Substitutions in a helical minibinder against a MOSC domain protein

A surface made largely of loops, and rich in lysine, arginine and serine, poses an awkward chemical problem. Its charged and polar groups are well solvated, so a binder that covers them must make up for the water it displaces, with only scattered nonpolar side chains to pack against. The site considered here, on a MOSC domain-containing protein from Hyphomicrobiales, was a surface of this kind. Every structure and every effect on binding described below was predicted by computer, not measured.

The target sequence: MTAIAKIISLASFPVKGLSPHPWRTVDLECGETFPFDRQYAVENGPSGFDPASPTHISKMRFIVLARFAELARLQSAFDPETHTLSLYENGKLVCSGDLTKNEGCKAIEAFFDETMRDQLSGPAKVLHAAGHSFSDLSSKRVHLVNAETVRAVGKEMGMDLDPLRFRANLIVEGLPAFAELEWADKKISCGDVNFRFHKRTKRCAAVDVNPATAERDTKITNHLYNTHGHMDLGIYLEVLSDGTLNVGDVIEAH

The starting binder, 63 residues long: MTLEEVRDAVEEAEETLDQLSMFELYNPGASGEIMGAVKSALGEVERINKLLAKEEKRAKARQ

In silico complex, binder last:
């Protein structure tokens, strides 16, 4: 039976733990992550990461939302042309740096060293390596969230849940709640892009952070476990072919 | 297990350990020994990831 979903949002998270960058259109590459997705991360004390030979290291090595809810008070803007990161608090620019330059990285590092001094385990350092994504998975995937699933979980909890809590690359609508969790054996496509279901997205502490208040105001993973017997919301997809995605495009699962 | 299946299994183990590493956010005052053990286990996963990257590179060179 064919399932149909419409893409209502496309976003990358250029710096791990920080604000999304919205897209109207993106070009996906076979075997890669979403473009500009976690291309940078801020190290929380020395991790041993080697940019000349990058390998996946634990999220606990980085400044991440799961650990530091106060990151949600920062709004970040990333310029994909220049790689300039701008940090805002209450609508005011508080820091900016060109991440391709040592001086720009040092400005961002100094901001975190100063403002999060008491929470960090060591010096902040901006990390980047060609062809590497600082995603939560060691594999290169794209992350899809079904808006009806978010609404249904919210209804079960008596809350209006902001989909931004789930930090998806794709947000879709037009599916029954939870339907995407059953796509393991389906052929999934959007235009020229073919996908393979990789796994359900196991949620962690980051989803409990309210993106508007920066407070851990809920226990979503506890609710999922008690009500559904798992802690999953959303799915990871492997990209099997090159192609373009646009907001409004239709994903089909056969 | 193929190398892809090994990679997937290690990835799953890391996700579980990552969840455990957050337990103190929901259990203030809990034992630091658990946190220490989880951090140590994540360090070993990182070592496994480095070794897997080498094996994957060797496997590609043989194709």
């Amino acid at each position: 039976m064919t399932a149909i979903a419409k893409i209502i949002s496309l976003a990358s998270f250029p710096v791990k733990g920080l604000s999304p960058h919205p897209w109207r259109t993106v070009d996906l590459e076979c075997g890669e992550t979403f473009p500009f997705d976690r291309q940078y991360a801020v190290e929380n004390g020395p991790s041993g990461f080697d940019p000349a030979s990058p390998t996946h290291i634990s999220k606990m090595r980085f400044i991440v939302l799961a650990r530091f809810a106060e990151l949600a008070r920062l709004q970040s803007a990333f310029d994909p042309e220049t790689h300039t990161l701008s940090l805002y608090e209450n609508g005011k620019l508080v820091c900016s740096g060109d991440l391709t330059k040592n001086e720009g990285c040092k400005a961002i590092e100094a901001f975190f060293d100063e403002t999060m001094r008491d929470q960090l385990s060591g010096p902040a350092k901006v990390l980047h390596a060609a062809g590497h994504s600082f995603s939560d998975l060691s594999s290169k995937r794209v992350h899809l969230v079904n808006a009806e699933t978010v609404r249904a979980v919210g209804k079960e909890m008596g809350m209006d849940l902001d989909p931004l809590r789930f930090r998806a690359n794709l947000i879709v609508e037009g599916l029954p709640a939870f339907a995407e969790l059953e796509w393991a054996d389906k052929k999934i496509s959007c235009g020229d892009v073919n996908f393979r279901f990789h796994k359900r997205t196991k949620r962690c502490a980051a989803v409990d952070v309210n993106p508007a208040t920066a407070e851990r105001d809920t226990k979503i993973t506890n609710h999922l476990y008690n009500t559904h017997g798992h802690m999953d919301l959303g799915i990871y997809l492997e990209v099997l072919s090159d192609g373009t995605l646009n907001v409004g495009d239709v994903i089909e699962a056969h | 297990m193929t190398l892809e299946e090994v990679r997937d299994a290690v990835e799953e183990a890391e996700e579980t350990l990552d969840q455990l590493s957050m337990f103190e956010l929901y259990n203030p005052g809990a034992s630091g020994e658990i946190m220490g053990a989880v951090k140590s286990a994540l360090g070993e996963v990182e070592r496994i990831n480095k070794l897997l990257a080498k094996e994957e590179k060797r496997a590609k060179a043989r194709q």

At the start, the binder's first helix set E11, E12 and E15 against target K199, with E12 also pairing with target K202. Binder E14 hydrogen-bonded to target H56, and binder Y26 to target D208. The second helix lay along the target stretch from T55 to R61. A script chose the substitutions, and each design was made from and compared with the baseline, meaning the best design up to that point.

The first design, E12S/Q19M, was predicted to bind about as tightly as the starting binder. Serine replaced the salt bridges from position 12 to target K199 and K202 with a hydrogen bond to K199. At position 19, glutamine had rested on target K202 and bonded to the backbone of R203, whereas methionine lay against target M231. Losses and gains may have cancelled, but the two substitutions were not tested apart. Neither was kept.

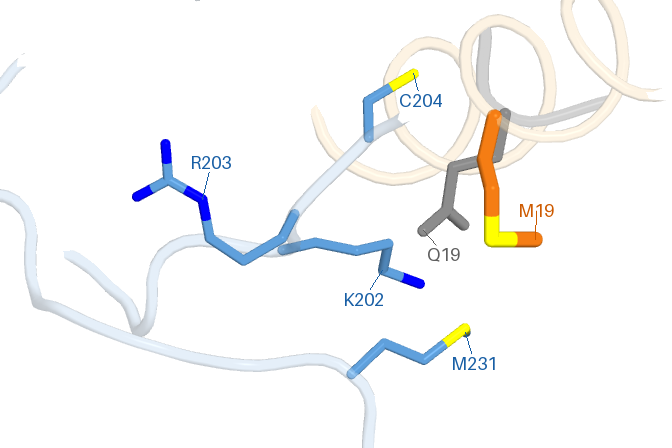
Q19M, with the old side chain in gray, the new one in orange, and target K202, R203, C204 and M231 in blue. The close-ups each come from a single predicted structure, whose polar contacts are dashed; only those that persist from model to model count as bonds in the text.

For S21Y, in the first helix, the predicted effect was neutral. The serine's backbone had hydrogen-bonded to target R67, and the tyrosine instead leaned on target M60. Binder Y26 gained contacts with target A66 and R216, but the salt bridge from binder E24 to target R67 disappeared, as did the hydrogen bond from binder T16 to target K202. The new packing seemed to have been paid for in polar contacts, and the baseline stayed as it was.

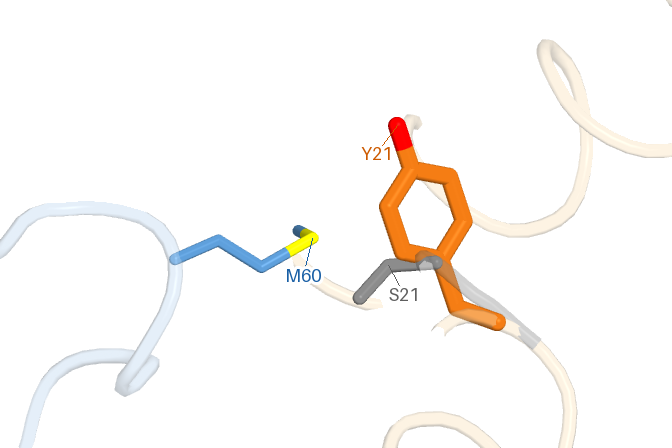
S21Y beside target M60.

N49L, in the second helix, came out about level by the score. Asparagine had only grazed target T55 and H56, while leucine settled against target H56 and S138. The added contact brought no evident benefit, and the substitution was dropped.

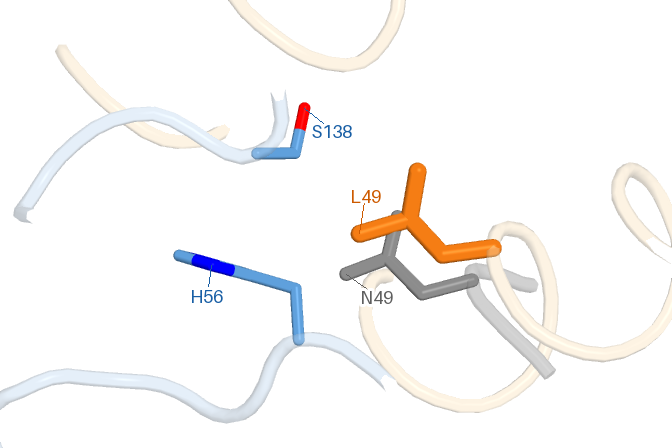
N49L with target H56 and S138.

R7L/V10Q was predicted to bind more tightly. Early in the first helix, R7 had scarcely reached target S138, and V10 had no lasting partner. L7 now packed against S138 and hydrogen-bonded to it through the backbone, while Q10 met target H56 and S138. The binder also shifted, so that its E14 gained hydrogen bonds to target S58 and the backbone of K59, while its E11 gave up bonds to the target's S138 and S139 loop. The gain may have come from this reseating, though the design alone could not show which substitution was responsible. Both entered the baseline.

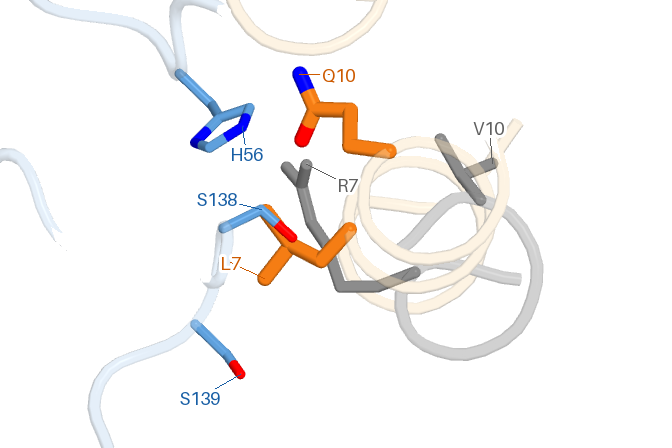
R7L/V10Q with target H56, S138 and S139.

N49F was superior by the score and was carried forward. In this baseline the asparagine only brushed target S58, whereas phenylalanine packed against both H56 and S58. Binder E46 gained a hydrogen bond to target S58 as binder E14 lost its own, and binder K57 reached target T55. A broad, flat ring plausibly suited the histidine and its loop. Leucine had been tried before the binder shifted, however, so its neutral result was no clean test of aliphatic against aromatic.

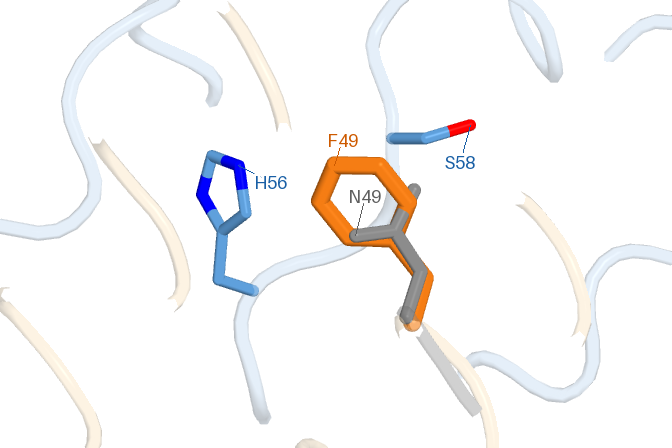
N49F with target H56 and S58.

E56K was predicted to bind far more weakly and was rejected. The glutamate, late in the second helix, had lain against target T55 and hydrogen-bonded to the backbone of target H56. With lysine, the binder could not be placed reliably on the target. A carboxylate can accept a hydrogen bond from a backbone NH and a lysine side chain cannot, which offered a likely explanation, along with the reversal of charge near a basic surface.

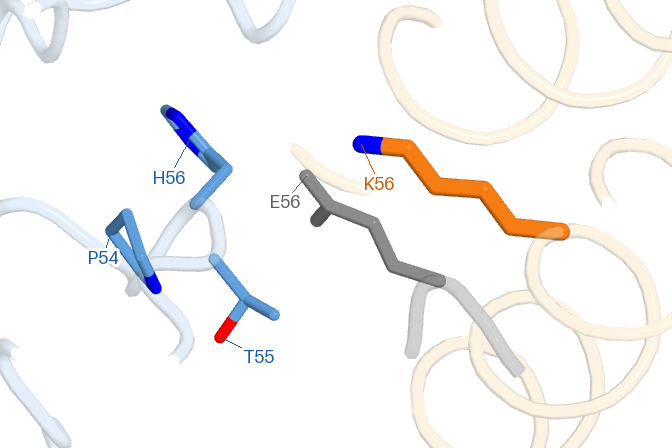
E56K with target P54, T55 and H56.

L17V left predicted binding essentially unchanged. Both side chains reached from the first helix to target M60, so the smaller valine apparently sufficed for this nonpolar contact. Elsewhere, binder D18 gained packing against target K59, and binder E46 lost its hydrogen bond to target S58. The baseline retained leucine.

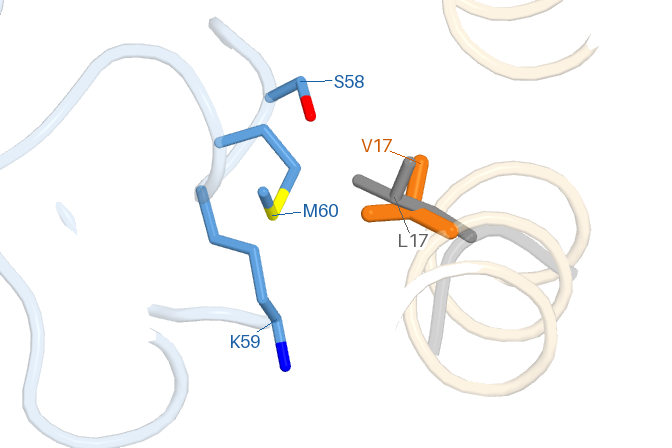
L17V with target S58, K59 and M60.

The predicted effect of E14P was strongly negative. From the middle of the first helix, E14 had packed against target H56, S58 and K59, with hydrogen bonds to H56 and the K59 backbone. Proline kept none of this and made only a glancing contact with target D136. The missing polar contacts were a probable cause, and proline, which lacks a backbone NH, may also have disturbed the helix. It was discarded.

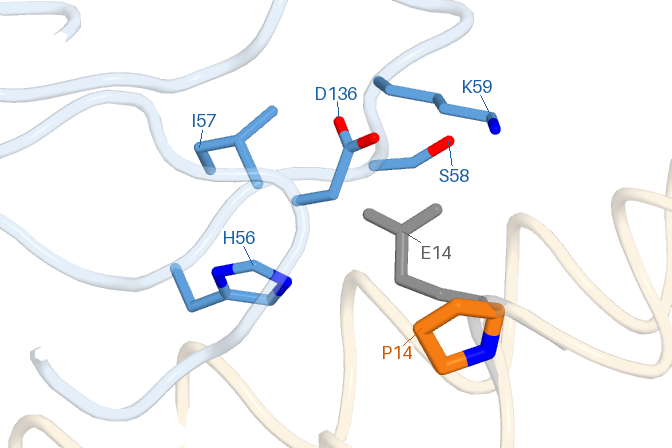
E14P with target H56, I57, S58, K59 and D136.

E14L was far inferior by the score and was also discarded. No dependable binding arrangement emerged. Leucine is comfortable in a helix and close to glutamate in size, so helix disruption was unlikely to explain both results at this position. What the two variants shared was the loss of the carboxylate and its hydrogen bonds.

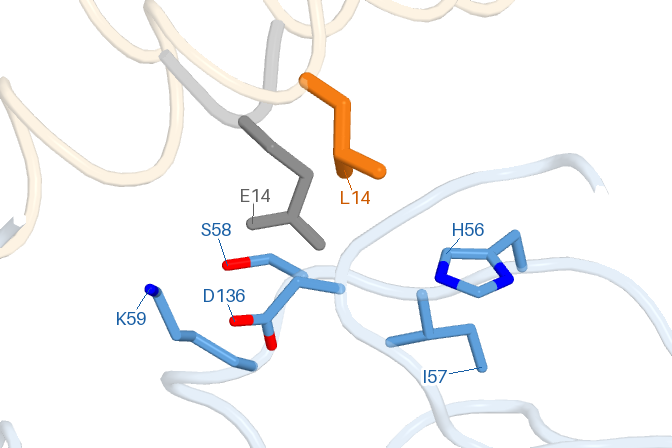
E14L with target H56, I57, S58, K59 and D136.

With E46L, the binder was predicted to bind more weakly. This second-helix glutamate had hydrogen-bonded to target S58 and rested against target R61, while leucine found no stable partner. The binder moved, its E11 regaining bonds to the backbone of target S138 and S139 as its L7 and Q10 lost hold of target S138 and H56, respectively. E46 therefore seemed to help position both helices, and it remained in the baseline.

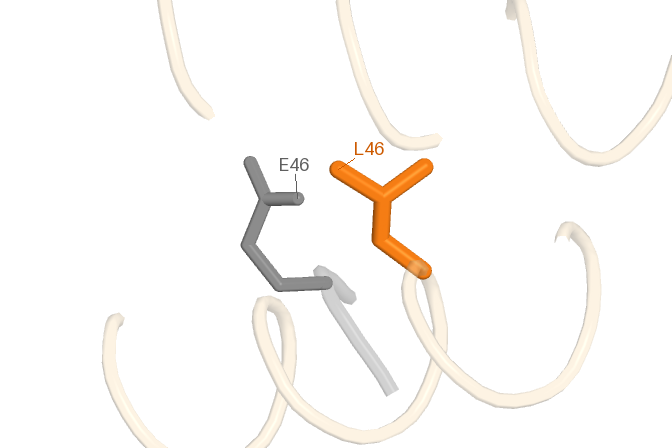
E46L, with the old binder laid onto the new pose and no target residue near enough to be drawn.

Y26I had a large negative predicted effect and was not kept. At the far end of the first helix, tyrosine had packed against target A205 and K219 and hydrogen-bonded to D208. Isoleucine, shorter and without a hydroxyl, made no persistent contact. Binder E15, M22 and L25 also lost their packing against target K202, C204 and R216, respectively, suggesting that the tyrosine had held down this end of the helix.

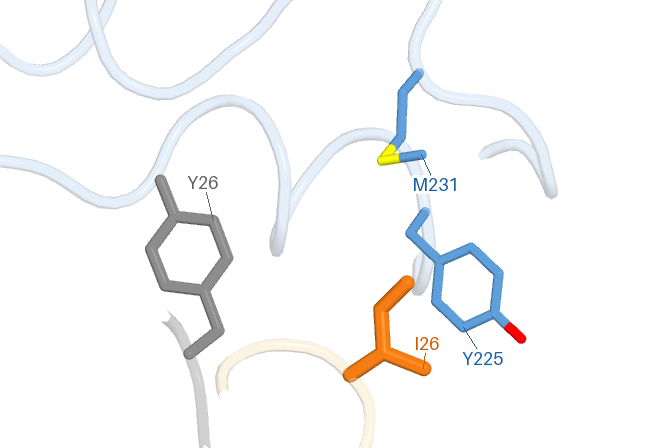
Y26I, with the old binder laid onto the new pose and target Y225 and M231 drawn.

L7R, which restored the starting residue, was neither superior nor inferior by the score. Arginine kept the backbone hydrogen bond to target S138 and packed against S138 and S139, and binder Q10 gained a hydrogen bond to S138. Since leucine was dispensable here, the earlier gain from R7L/V10Q probably owed more to the glutamine, although F49 had been added in between. L7 stayed in the baseline.

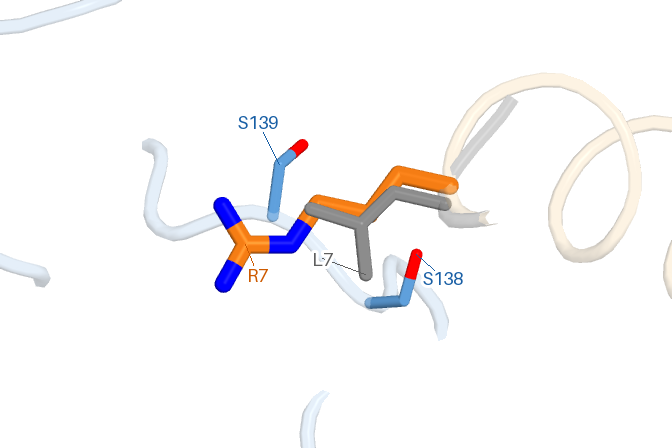
L7R with target S138 and S139.

L7Q/E15D made no appreciable difference to predicted binding. Glutamine at position 7 packed against target S138 and S139, much as arginine had. The shorter aspartate at position 15 still touched target K202 but lacked the glutamate's salt bridges to K199 and K202. Those bridges may have been worth little, as is common for ion pairs exposed to water, or new contacts such as binder A53 against target T55 may have compensated. The baseline did not change.

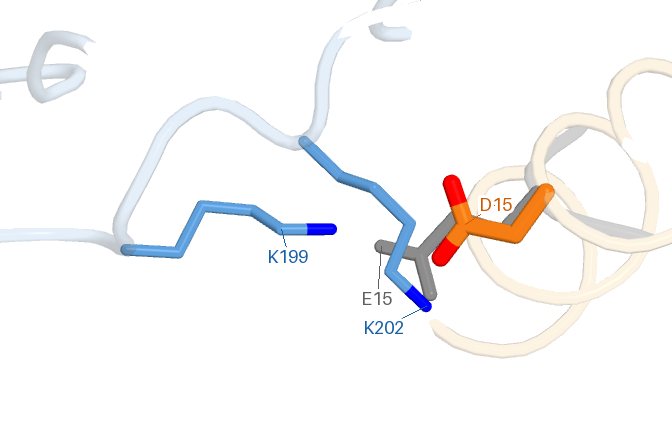
E15D with target K199 and K202.

E56R was predicted to bind far more weakly and was set aside. As with lysine, the glutamate's contacts with target T55 and H56 gave way to a complex that could not be modelled with confidence. Both replacements removed a hydrogen-bond acceptor and added a positive charge, and without a neutral variant these explanations could not be separated.

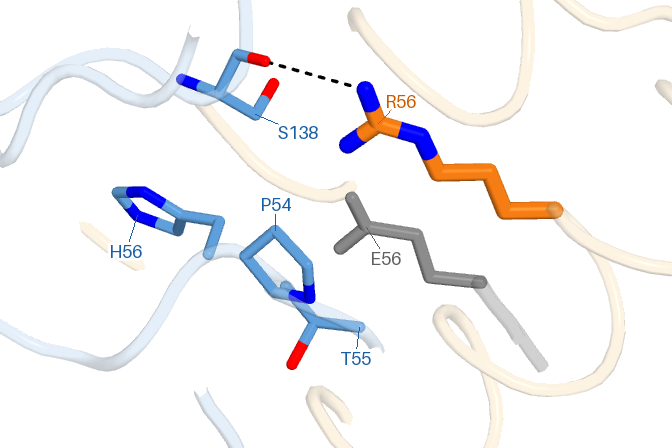
E56R with target P54, T55, H56 and S138.

For E11L/Y26I the predicted effect was strongly negative, and neither substitution was retained. Binder E11 had packed against target L137, hydrogen-bonded to S139 and H198, and formed a salt bridge with K199, while binder Y26 had bonded to target D208. Without them, the binder had no reliable placement. Because Y26I had been very damaging alone, the cost of E11L remained unknown.

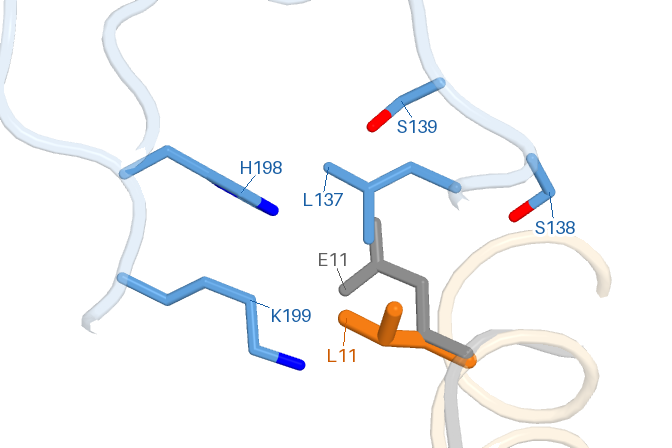
E11L, with the variant laid onto the earlier design's pose, beside target L137, S138, S139, H198 and K199.

S21Y, tried again on the current baseline, was predicted to bind more tightly and was kept. Here the serine made only faint contact with target M60, and tyrosine packed against both M60 and R67, although binder Y26 lost its contact with target A205. In the starting binder, the same substitution had reached only M60 and had cost polar contacts with R67. The different result probably arose because the reseated helix had less to lose at this spot and gave the ring more to lie against.

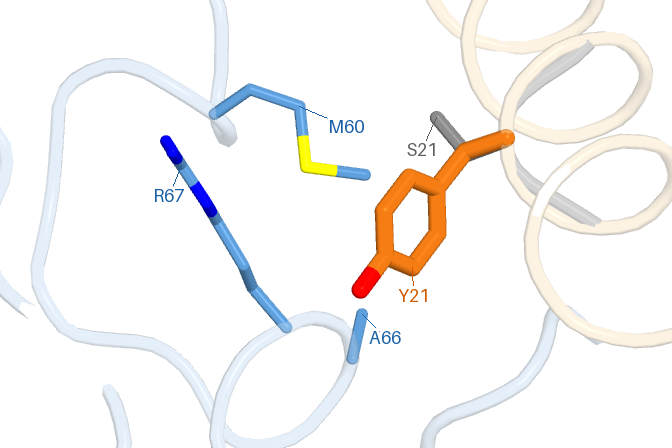
S21Y with target M60, A66 and R67.

That design, carrying R7L/V10Q/S21Y/N49F, was the best overall. It was predicted to bind far more tightly than the starting binder, and its interface was modelled with confidence.

The final sequence: MTLEEVLDAQEEAEETLDQLYMFELYNPGASGEIMGAVKSALGEVERIFKLLAKEEKRAKARQ

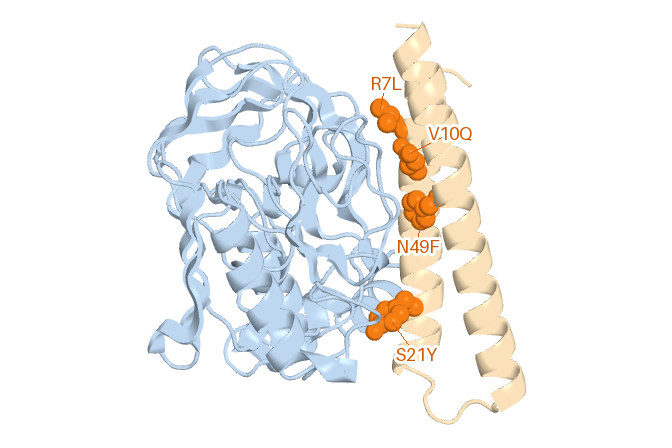
The whole final complex, with the target in pale blue, the binder in pale orange, and the side chains that differ from the start as orange spheres.

The predictions favored a binder that met the target stretch from T55 to R61 with well-placed carboxylates: binder E14 for target H56 and the K59 backbone, binder E46 for target S58 and R61, and binder E56 for the backbone of target H56. They also favored tyrosine at binder position 26, long and polar enough to reach target D208. Around these polar contacts they rewarded added packing, from phenylalanine at 49 against target H56 and S58, from tyrosine at 21 against target M60 and R67 in the reseated binder, and probably from glutamine at 10. Binder E11 was well connected around target H198 and K199, but was never changed alone.

Binder position 7 accepted leucine, arginine or glutamine, position 17 accepted either leucine or valine, and position 15 tolerated aspartate alongside L7Q. The changes to avoid, according to the predictions, were a positive charge at 56, a nonpolar replacement for the glutamate at 14 or 46, and a short aliphatic side chain in place of the tyrosine at 26.